Researcher: An isoleucine follows two leucines on a strand of our target, a leucine-rich repeat domain-containing protein from Lachnospiraceae. The binder is a nanobody, and numbering runs sequentially along each chain.

Target: MSDQLNEIGDRAFFGCGSLDLLIIPDSVTKIGQDAFTGTNKQFIIQCSFGSYAEEYARKNKIKYQLV

Starting nanobody: QVQLVESGGGLVQAGGSLRLSCAASGAISSINYITWFRQAPGKEREFVAAVFFGTDLTTYLPSVKGRFTISRDNAKNTVYLQMSSLKPEDTAVYYCGGSKSSYHISKDSILYWGQGTQVTVSS

Here is the predicted structure of the unmutated complex.
Amino acid sequence: MSDQLNEIGDRAFFGCGSLDLLIIPDSVTKIGQDAFTGTNKQFIIQCSFGSYAEEYARKNKIKYQLV
Amino acid sequence: QVQLVESGGGLVQAGGSLRLSCAASGAISSINYITWFRQAPGKEREFVAAVFFGTDLTTYLPSVKGRFTISRDNAKNTVYLQMSSLKPEDTAVYYCGGSKSSYHISKDSILYWGQGTQVTVSS
């Protein structure tokens, strides 16, 4: 990953059926359309309490683990 | 190069327990996590559990959460998978894998695989 990730683009992980877990840092404040569409059923976002990624996962019904 | 060697598999009755070991050797500082995957006949390898070395954070396949525990013994460079309340559905070859990734888990990001150890759960 780059030194500082600020956004995850549209369809960035579209169709990534082998992706089981992604750590999304607090610096990410934007996640694009269909970013995780087509990931496997067990896919989990790992994120911090109160982060954009937590709110995104909750709103989009993606499993997440707080760190 | 990192070498991973699994052990501890076997035949067990449903409801029983096994502890798998993944002994790591070589350039171990070059990997950021150890994971367990499993493969039943005719199926693709399926993520089971992982432990990240820097944070000791663990994560689990939902269907094994609460039954399996991954742990690490740094002195022995060994990662364990304690399996409890085993079900016939847990029957598979279990593989440990090592990855340099600090941000995701995927079978395609695994650089080093062990040879596998068979776990058979009879009803």
């Amino acid at each position: 990953m780059s030194d500082q990730l600020n956004e995850i683009g549209d369809r960035a992980f579209f169709g990534c059926g082998s992706l089981d877990l992604l750590i999304i840092p607090d610096s990410v404040t934007k996640i694009g359309q269909d970013a995780f569409t087509g990931t496997n059923k067990q896919f989990i976002i790992q994120c911090s309490f109160g982060s954009y990624a937590e709110e995104y996962a909750r709103k989009n019904k993606i499993k997440y683990q707080l760190v | 190069q990192v070498q991973l060697v699994e052990s501890g598999g076997g035949l067990v009755q449903a409801g029983g327990s096994l502890r798998l070991s993944c002994a790591a050797s070589g350039a171990i500082s070059s990997i950021n996590y150890i994971t367990w995957f499993r493969q039943a006949p005719g199926k693709e390898r399926e993520f089971v559990a992982a432990v990240f070395f820097g944070t000791d954070l663990t994560t689990y396949l939902p269907s094994v959460k609460g039954r399996f525990t991954i742990s690490r013994d740094n002195a022995k460079n060994t990662v364990y998978l304690q399996m409890s309340s085993l079900k016939p559905e847990d029957t598979a070859v279990y593989y440990c894998g090592g990855s340099k990734s600090s941000y995701h888990i995927s079978k395609d990001s695994i650089l080093y695989w062990g040879q596998g150890t068979q776990v058979t759960v009879s009803s």

Modeller: That is target Ile23. Every structure and outcome here is computed, not measured.

Researcher: The first candidate has Leu57Asn and Ile105Arg. Binder Leu57, in CDR2, rests against target Gln46 and Val67, while Ile105, in CDR3, lies against target Asp20 and Leu21 and pairs with their backbone. Good or bad for binding?

Modeller: Very bad, by prediction. No reliable complex emerges. Both changes put polar groups where hydrocarbon was packing, so either could be responsible.

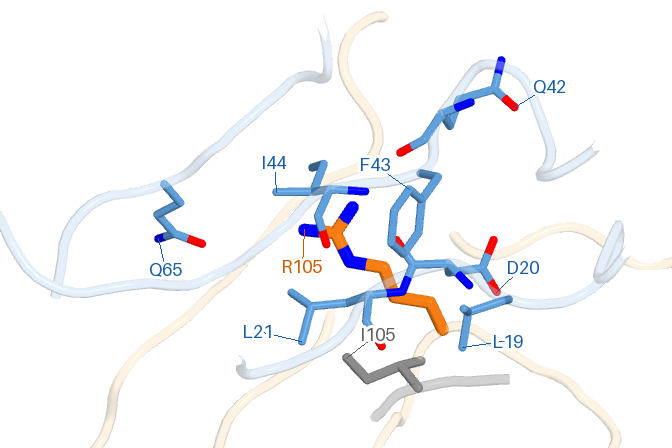
Ile105Arg laid onto the earlier pose near target Asp20 and Leu21, with the old side chain gray, the new orange and target residues blue. In every panel, a dashed line is a polar contact in that particular model; the description keeps to bonds found in a majority of the models.

Researcher: Binder Thr59, in CDR2, touches target Leu21 and hydrogen-bonds to Gln65. Ser106, in CDR3, hydrogen-bonds to target Ser18. With Thr59Leu and Ser106Ala, is binding tighter, looser or the same?

Modeller: Much looser, as modelled, with no dependable placement. Leucine may be too bulky, or alanine may miss the serine's hydroxyl.

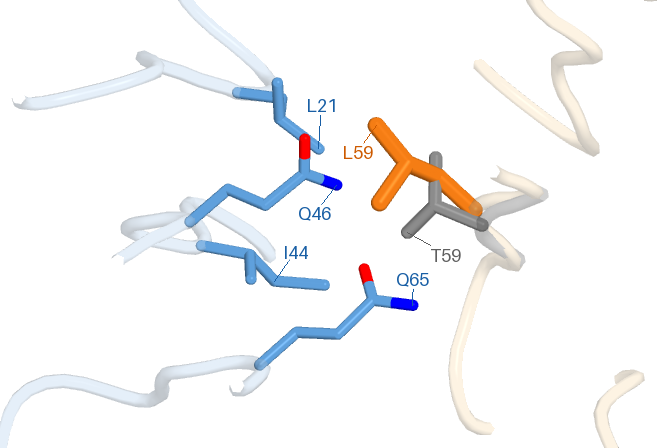
Thr59Leu laid onto the earlier pose near target Leu21 and Gln65.

Researcher: Do Thr59Asp and Ser106Gly, replacing those same partners of target Leu21, Gln65 and Ser18, help or harm?

Modeller: They are predicted to harm binding badly, and the pose is again uncertain. Aspartate brings charge beside a leucine, while glycine drops the hydroxyl and may loosen the loop.

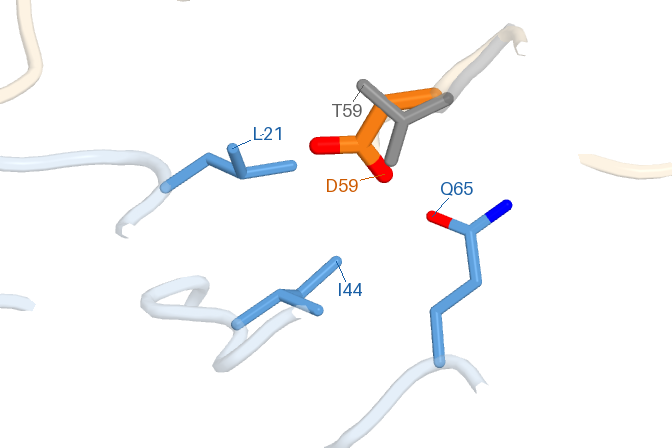
Thr59Asp laid onto the earlier pose near target Leu21 and Gln65.

Researcher: Binder Phe52, in CDR2, covers target Leu21 and Ile23, and Ser102, in CDR3, grazes Ile23. Which way does affinity move with Phe52Leu and Ser102Thr?

Modeller: Sharply downward in the prediction, without a trustworthy pose. Leucine may cover that hydrophobic patch less well than a ring, though the threonine could contribute.

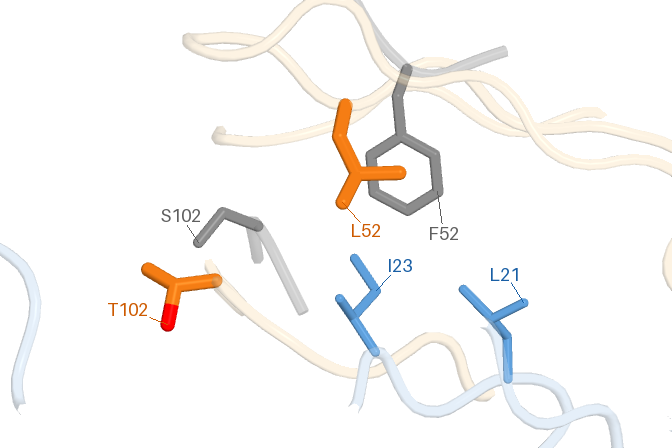
Phe52Leu and Ser102Thr with target Leu21 and Ile23.

Researcher: Binder Tyr33, in CDR1, has no lasting contact. Leu57 meets target Gln46 and Val67, and His104, in CDR3, meets target Leu19 and Leu22. What do Tyr33Gln, Leu57Met and His104Gln do to complex formation?

Modeller: It is predicted to be favoured, so this becomes the best design so far. Met57 reaches target Ile23 and Gln46, Gln104 keeps Leu19, and Gln33 stays clear. Binder Thr59 gains a hydrogen bond to target Gln46, and binder Lys65 replaces Thr58 in bonding to target Gln65. Flexible methionine may fit the patch better, but the credit cannot be divided.

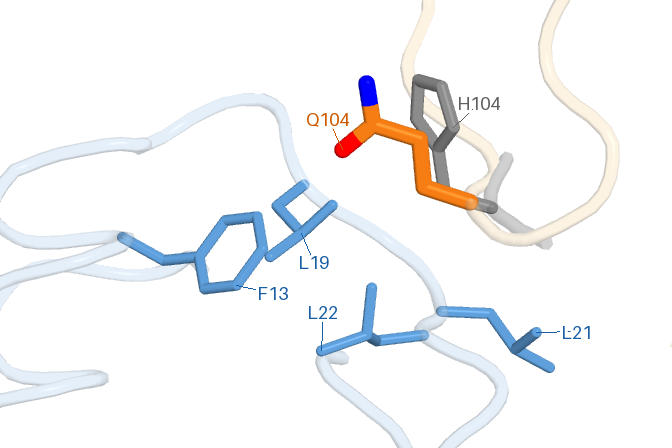
His104Gln with target Phe13, Leu19 and Leu22.

Researcher: From that design, consider Tyr103Leu and Ile105Pro in CDR3. Tyr103 leans on target Leu22 and pairs with the backbone of Ile23, as Ile105 does with Asp20 and Leu21. Good or bad?

Modeller: Predicted to be very bad, with no convincing complex. Proline lacks the amide hydrogen that strand pairing uses, and losing the tyrosine ring may also matter.

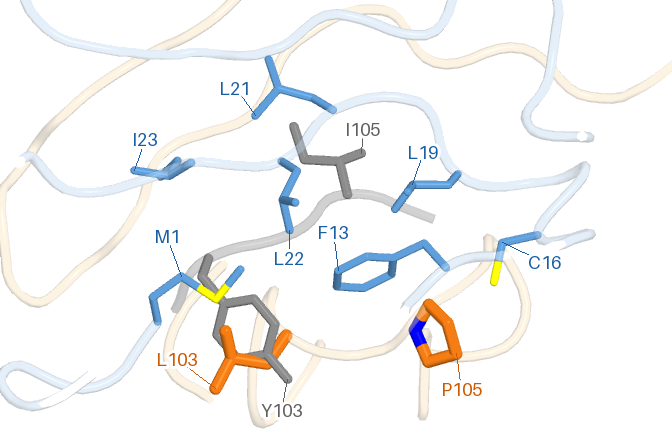
Ile105Pro and Tyr103Leu laid onto the earlier pose near target Leu21, Leu22 and Ile23.

Researcher: Binder Ser102 only brushes target Ile23, and Ser109, also in CDR3, has no regular partner. What is the verdict on Ser102Arg with Ser109Thr?

Modeller: Predicted binding is about the same, and neither is kept. Arg102 still just brushes Ile23 and Thr109 stays clear, so little is added. Binder Ser106 loses a hydrogen bond to target Ser18 without evident cost.

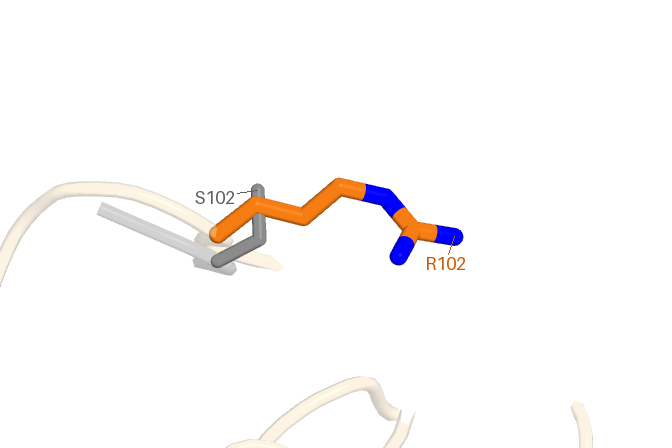
Ser102Arg, with no target residue close enough to draw.

Researcher: Binder Ser102 skims target Ile23, Tyr103 meets Leu22 and Ile23, and Asp108, in CDR3, hydrogen-bonds to target Ser18. Do Ser102Trp, Tyr103Trp and Asp108Gln help or harm?

Modeller: They harm predicted binding greatly. Trp102 scarcely reaches target Met1 and Ile23. Trp103 keeps the backbone pairing but leaves Leu22, while Gln108 still bonds to Ser18. Binder Lys65 loses target Gln65. The large rings seem to add bulk without useful packing.

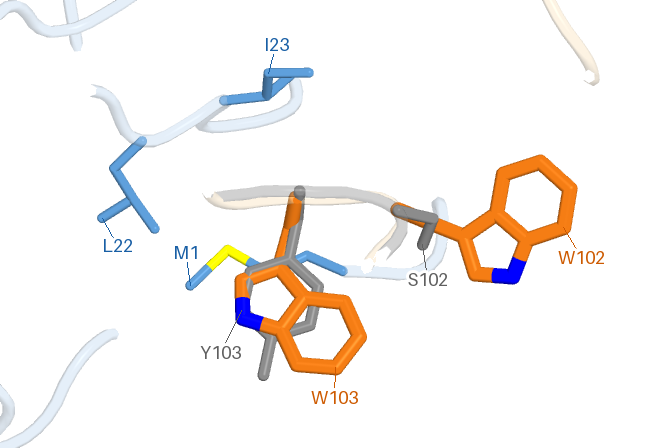
Tyr103Trp and Ser102Trp with target Met1, Leu22 and Ile23.

Researcher: Binder Tyr103 has those same contacts, and Lys107, in CDR3, rests on target Ser18. Where does affinity go with Tyr103Gly and Lys107Ile?

Modeller: Far downward, by prediction, and the binder finds no settled position. Glycine removes the ring and may make the paired stretch too flexible, though isoleucine's part is unknown.

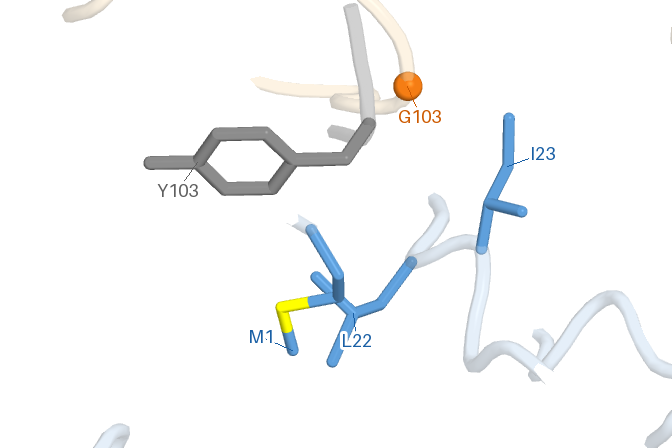
Tyr103Gly laid onto the earlier pose near target Leu22 and Ile23.

Researcher: How do Tyr103Ile, Gln104Val and Asp108His affect complex formation? The old residues meet target Leu22 and Ile23, Leu19, and Ser18, respectively.

Modeller: It is predicted to be disfavoured. Ile103 keeps the pairing and touches Leu22 and Ile23, and His108 holds Ser18, but Val104 hardly reaches the target's leucines. Binder Thr59, Lys65 and Ser106 lose hydrogen bonds. Valine may be too short to sit securely against Leu19.

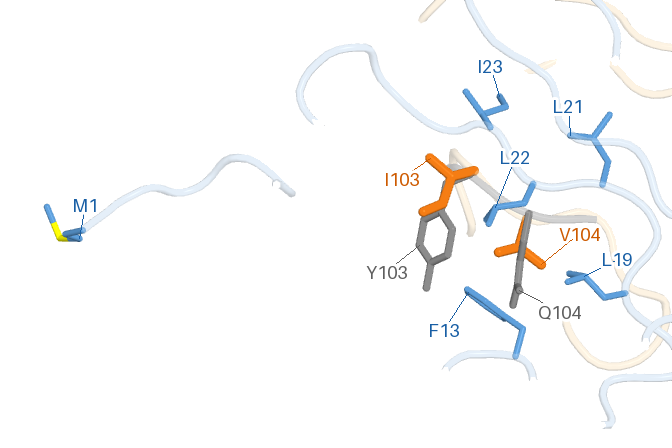
Tyr103Ile and Gln104Val with target Leu19, Leu22 and Ile23.

Researcher: Binder Met57 lies against target Ile23 and Gln46, and Ile105 against Asp20 and Leu21. Are Met57Tyr and Ile105Asp good or bad?

Modeller: Very bad in the prediction, with no credible pose. Aspartate could be repelled by target Asp20 and suits Leu21 poorly, and a rigid tyrosine may not fit where methionine does.

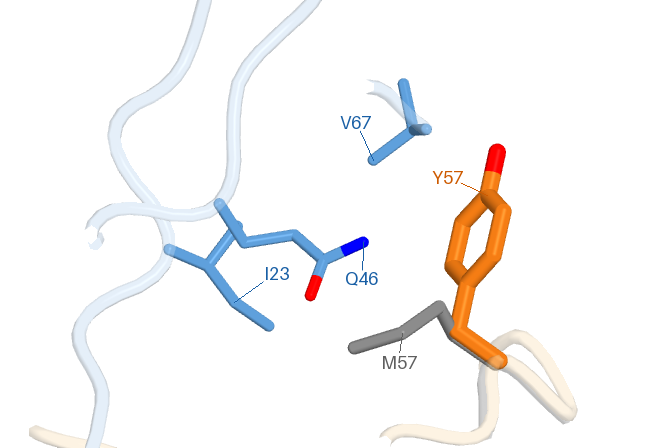
Met57Tyr laid onto the earlier pose near target Ile23, Gln46 and Val67.

Researcher: Binder Thr55, in CDR2, makes no consistent contact, and Ser102 grazes target Ile23. Tighter, looser or the same with Thr55Leu and Ser102Arg?

Modeller: Tighter, as modelled, and both carry forward. Leu55 settles onto target Ile23, and Arg102 forms a salt bridge with Asp3. Binder Phe47 gains target Leu21, Met57 gains Val67, and Thr58 bonds to Gln46, while Lys65, Ile105 and Lys107 give up some contact. Arginine brought no gain alongside Ser109Thr, so the leucine probably matters, perhaps by burying Ile23 and helping the arginine reach Asp3.

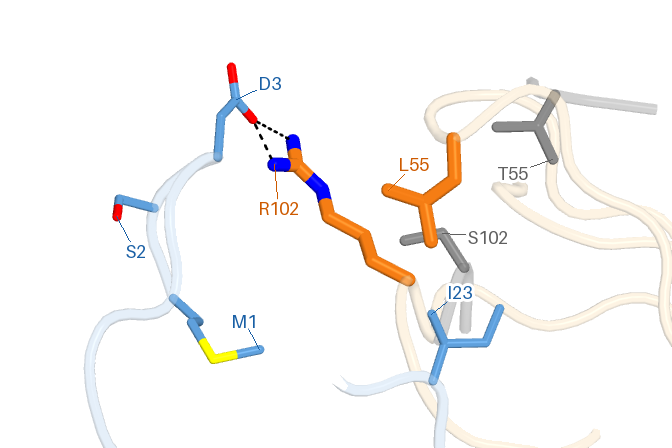
Ser102Arg and Thr55Leu with target Asp3 and Ile23.

Researcher: Binder Phe52 now sits on target Ile23, and Arg102 bridges to Asp3. Do Phe52Tyr and Arg102Gln help or harm?

Modeller: They are expected to harm binding severely. Tyr52 still touches Ile23, but neutral Gln102 loses hold of the target. The missing charge pair may count, as may a hydroxyl in hydrophobic surroundings.

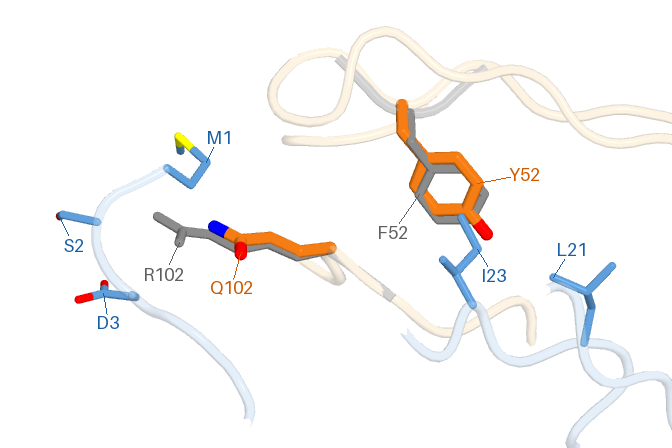
Phe52Tyr and Arg102Gln with target Asp3, Leu21 and Ile23.

Researcher: Binder Arg102 meets target Asp3. Tyr103 now bonds to Asp3's backbone, touches Pro25 and pairs with Ile23, while Ile105 pairs with Asp20 and Leu21. Which way does affinity move with Arg102Tyr, Tyr103Val and Ile105Leu?

Modeller: Steeply downward, by prediction, with no well-defined complex. The positive charge, the ring at 103 and the strand-favouring beta branch at 105 vanish together, so none can be singled out.

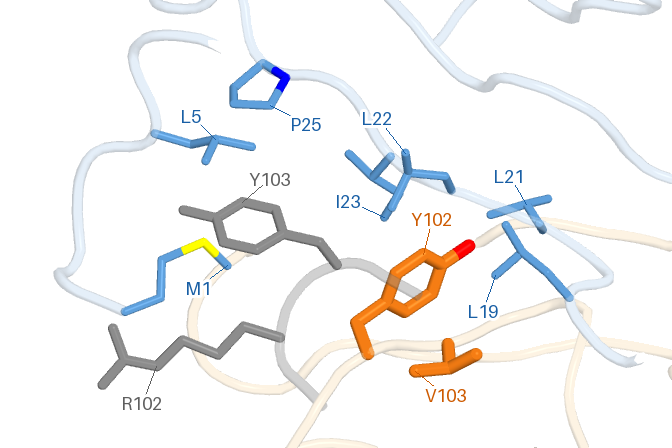
Tyr103Val and Arg102Tyr laid onto the earlier pose near target Ile23 and Pro25.

Researcher: In CDR3, Lys100 has no stable contact, Gln104 touches target Leu19, and Ile105 pairs with Asp20 and Leu21. What do Lys100Ser, Gln104Leu and Ile105Val do to complex formation?

Modeller: They are predicted to leave it about unaffected, and are not kept. Ser100 stays clear, Leu104 holds Leu19, and Val105 preserves the pairing while touching both partners. Binder Lys107 regains target Ser18. Valine is hydrophobic and beta-branched like isoleucine, which may explain the tolerance.

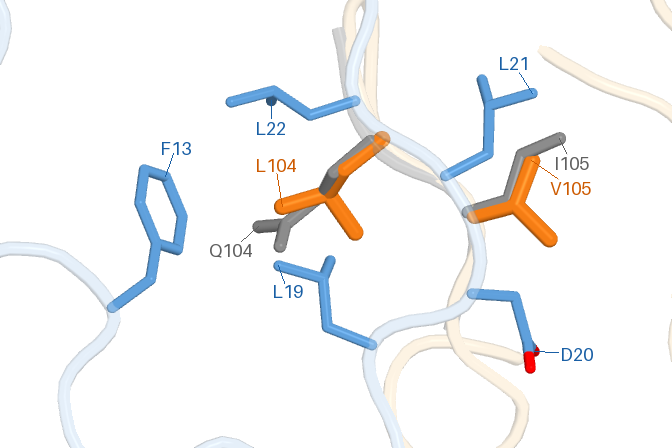
Ile105Val and Gln104Leu with target Leu19, Asp20 and Leu21.

Researcher: Binder Thr59 touches target Leu21 and hydrogen-bonds to Gln46 and Gln65, while Ser109 has no partner. Are Thr59Val and Ser109Thr good or bad?

Modeller: Good for predicted binding, making this the best design so far. Val59 trades those bonds for packing against Leu21, Ile23 and Gln46, and binder Thr58 loses its bond to Gln46. Thr109 remains out of contact and brought no gain earlier, so valine is the likelier cause. It keeps threonine's shape while suiting the hydrophobic patch, whereas leucine is larger and aspartate charged.

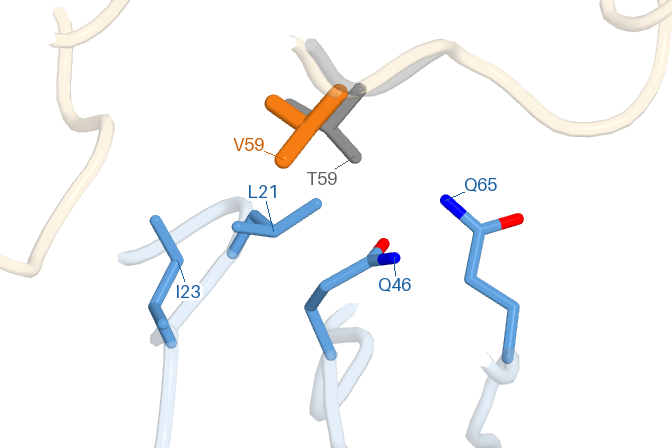
Thr59Val with target Leu21, Ile23, Gln46 and Gln65.

Researcher: Neither binder Ile28, in CDR1, nor Ile110, in CDR3, regularly touches the target. What is the verdict on Ile28Val and Ile110Val?

Modeller: Much the same predicted binding, so neither is adopted. Both valines stay off the interface. Binder Arg102 stops packing against target Asp3, which these contacts do not explain.

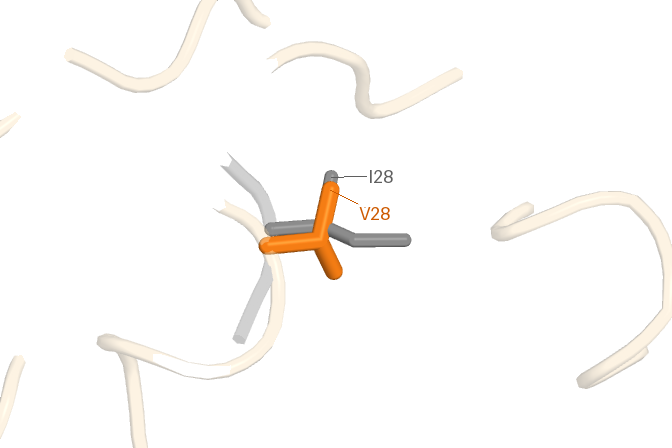
Ile28Val, with no target residue close enough to draw.

Researcher: Do Ile28Val and Ile31Leu, both at CDR1 positions without lasting target contact, help or harm?

Modeller: Neither, really, in the prediction, and they are dropped. The new side chains also miss the target, which probably explains the indifference.

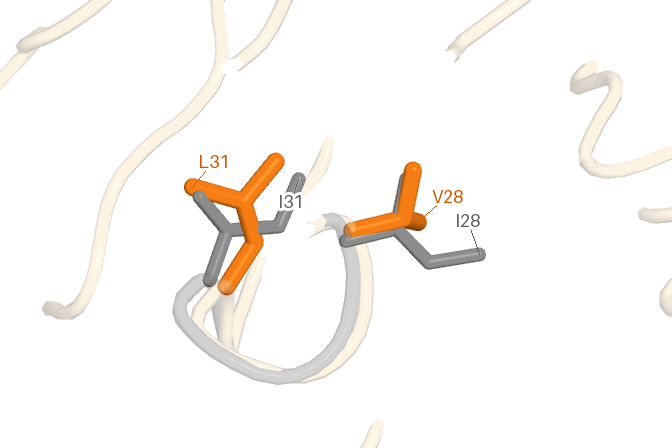
Ile28Val and Ile31Leu, with no target residue close enough to draw.

Researcher: Which design comes out best overall?

Modeller: The one with Tyr33Gln, Thr55Leu, Leu57Met, Thr59Val, Ser102Arg, His104Gln and Ser109Thr. It is predicted to bind far better than the start, with a confidently modelled interface.

Final nanobody: QVQLVESGGGLVQAGGSLRLSCAASGAISSINQITWFRQAPGKEREFVAAVFFGLDMTVYLPSVKGRFTISRDNAKNTVYLQMSSLKPEDTAVYYCGGSKSRYQISKDTILYWGQGTQVTVSS

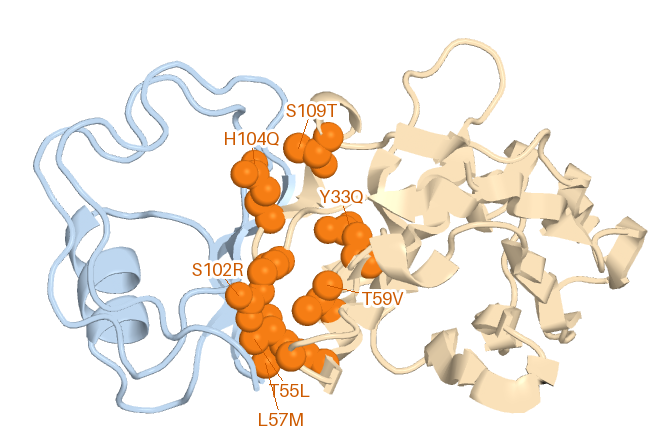
The final complex, with the target pale blue, the binder pale orange and side chains differing from the start as orange spheres.

Researcher: So what does this target want from a binder?

Modeller: The predictions favour backbone pairing along the target's strand from Asp20 to Ile23, with hydrophobic cover over Leu21 and Ile23. Binder Phe52, Leu55, Met57 and compact Val59 surround Ile23, and framework Phe47 covers Asp20 and Leu21.

In CDR3, they favour tyrosine at 103, which pairs with target Ile23 and reaches Asp3, Leu5 and Pro25, and isoleucine or valine at 105. Glutamine or leucine at 104 suits target Leu19. Arginine at 102 lies against Asp3, though its salt bridge is absent from the final model. Ser106 and Asp108 supply hydrogen bonds to target Ser18.

They argue against charge or proline at binder 105, charge or extra bulk at 59, replacing Phe52 or Tyr103, and stripping the hydroxyl from Ser106. Those warnings all come from combined changes, so each is an inference.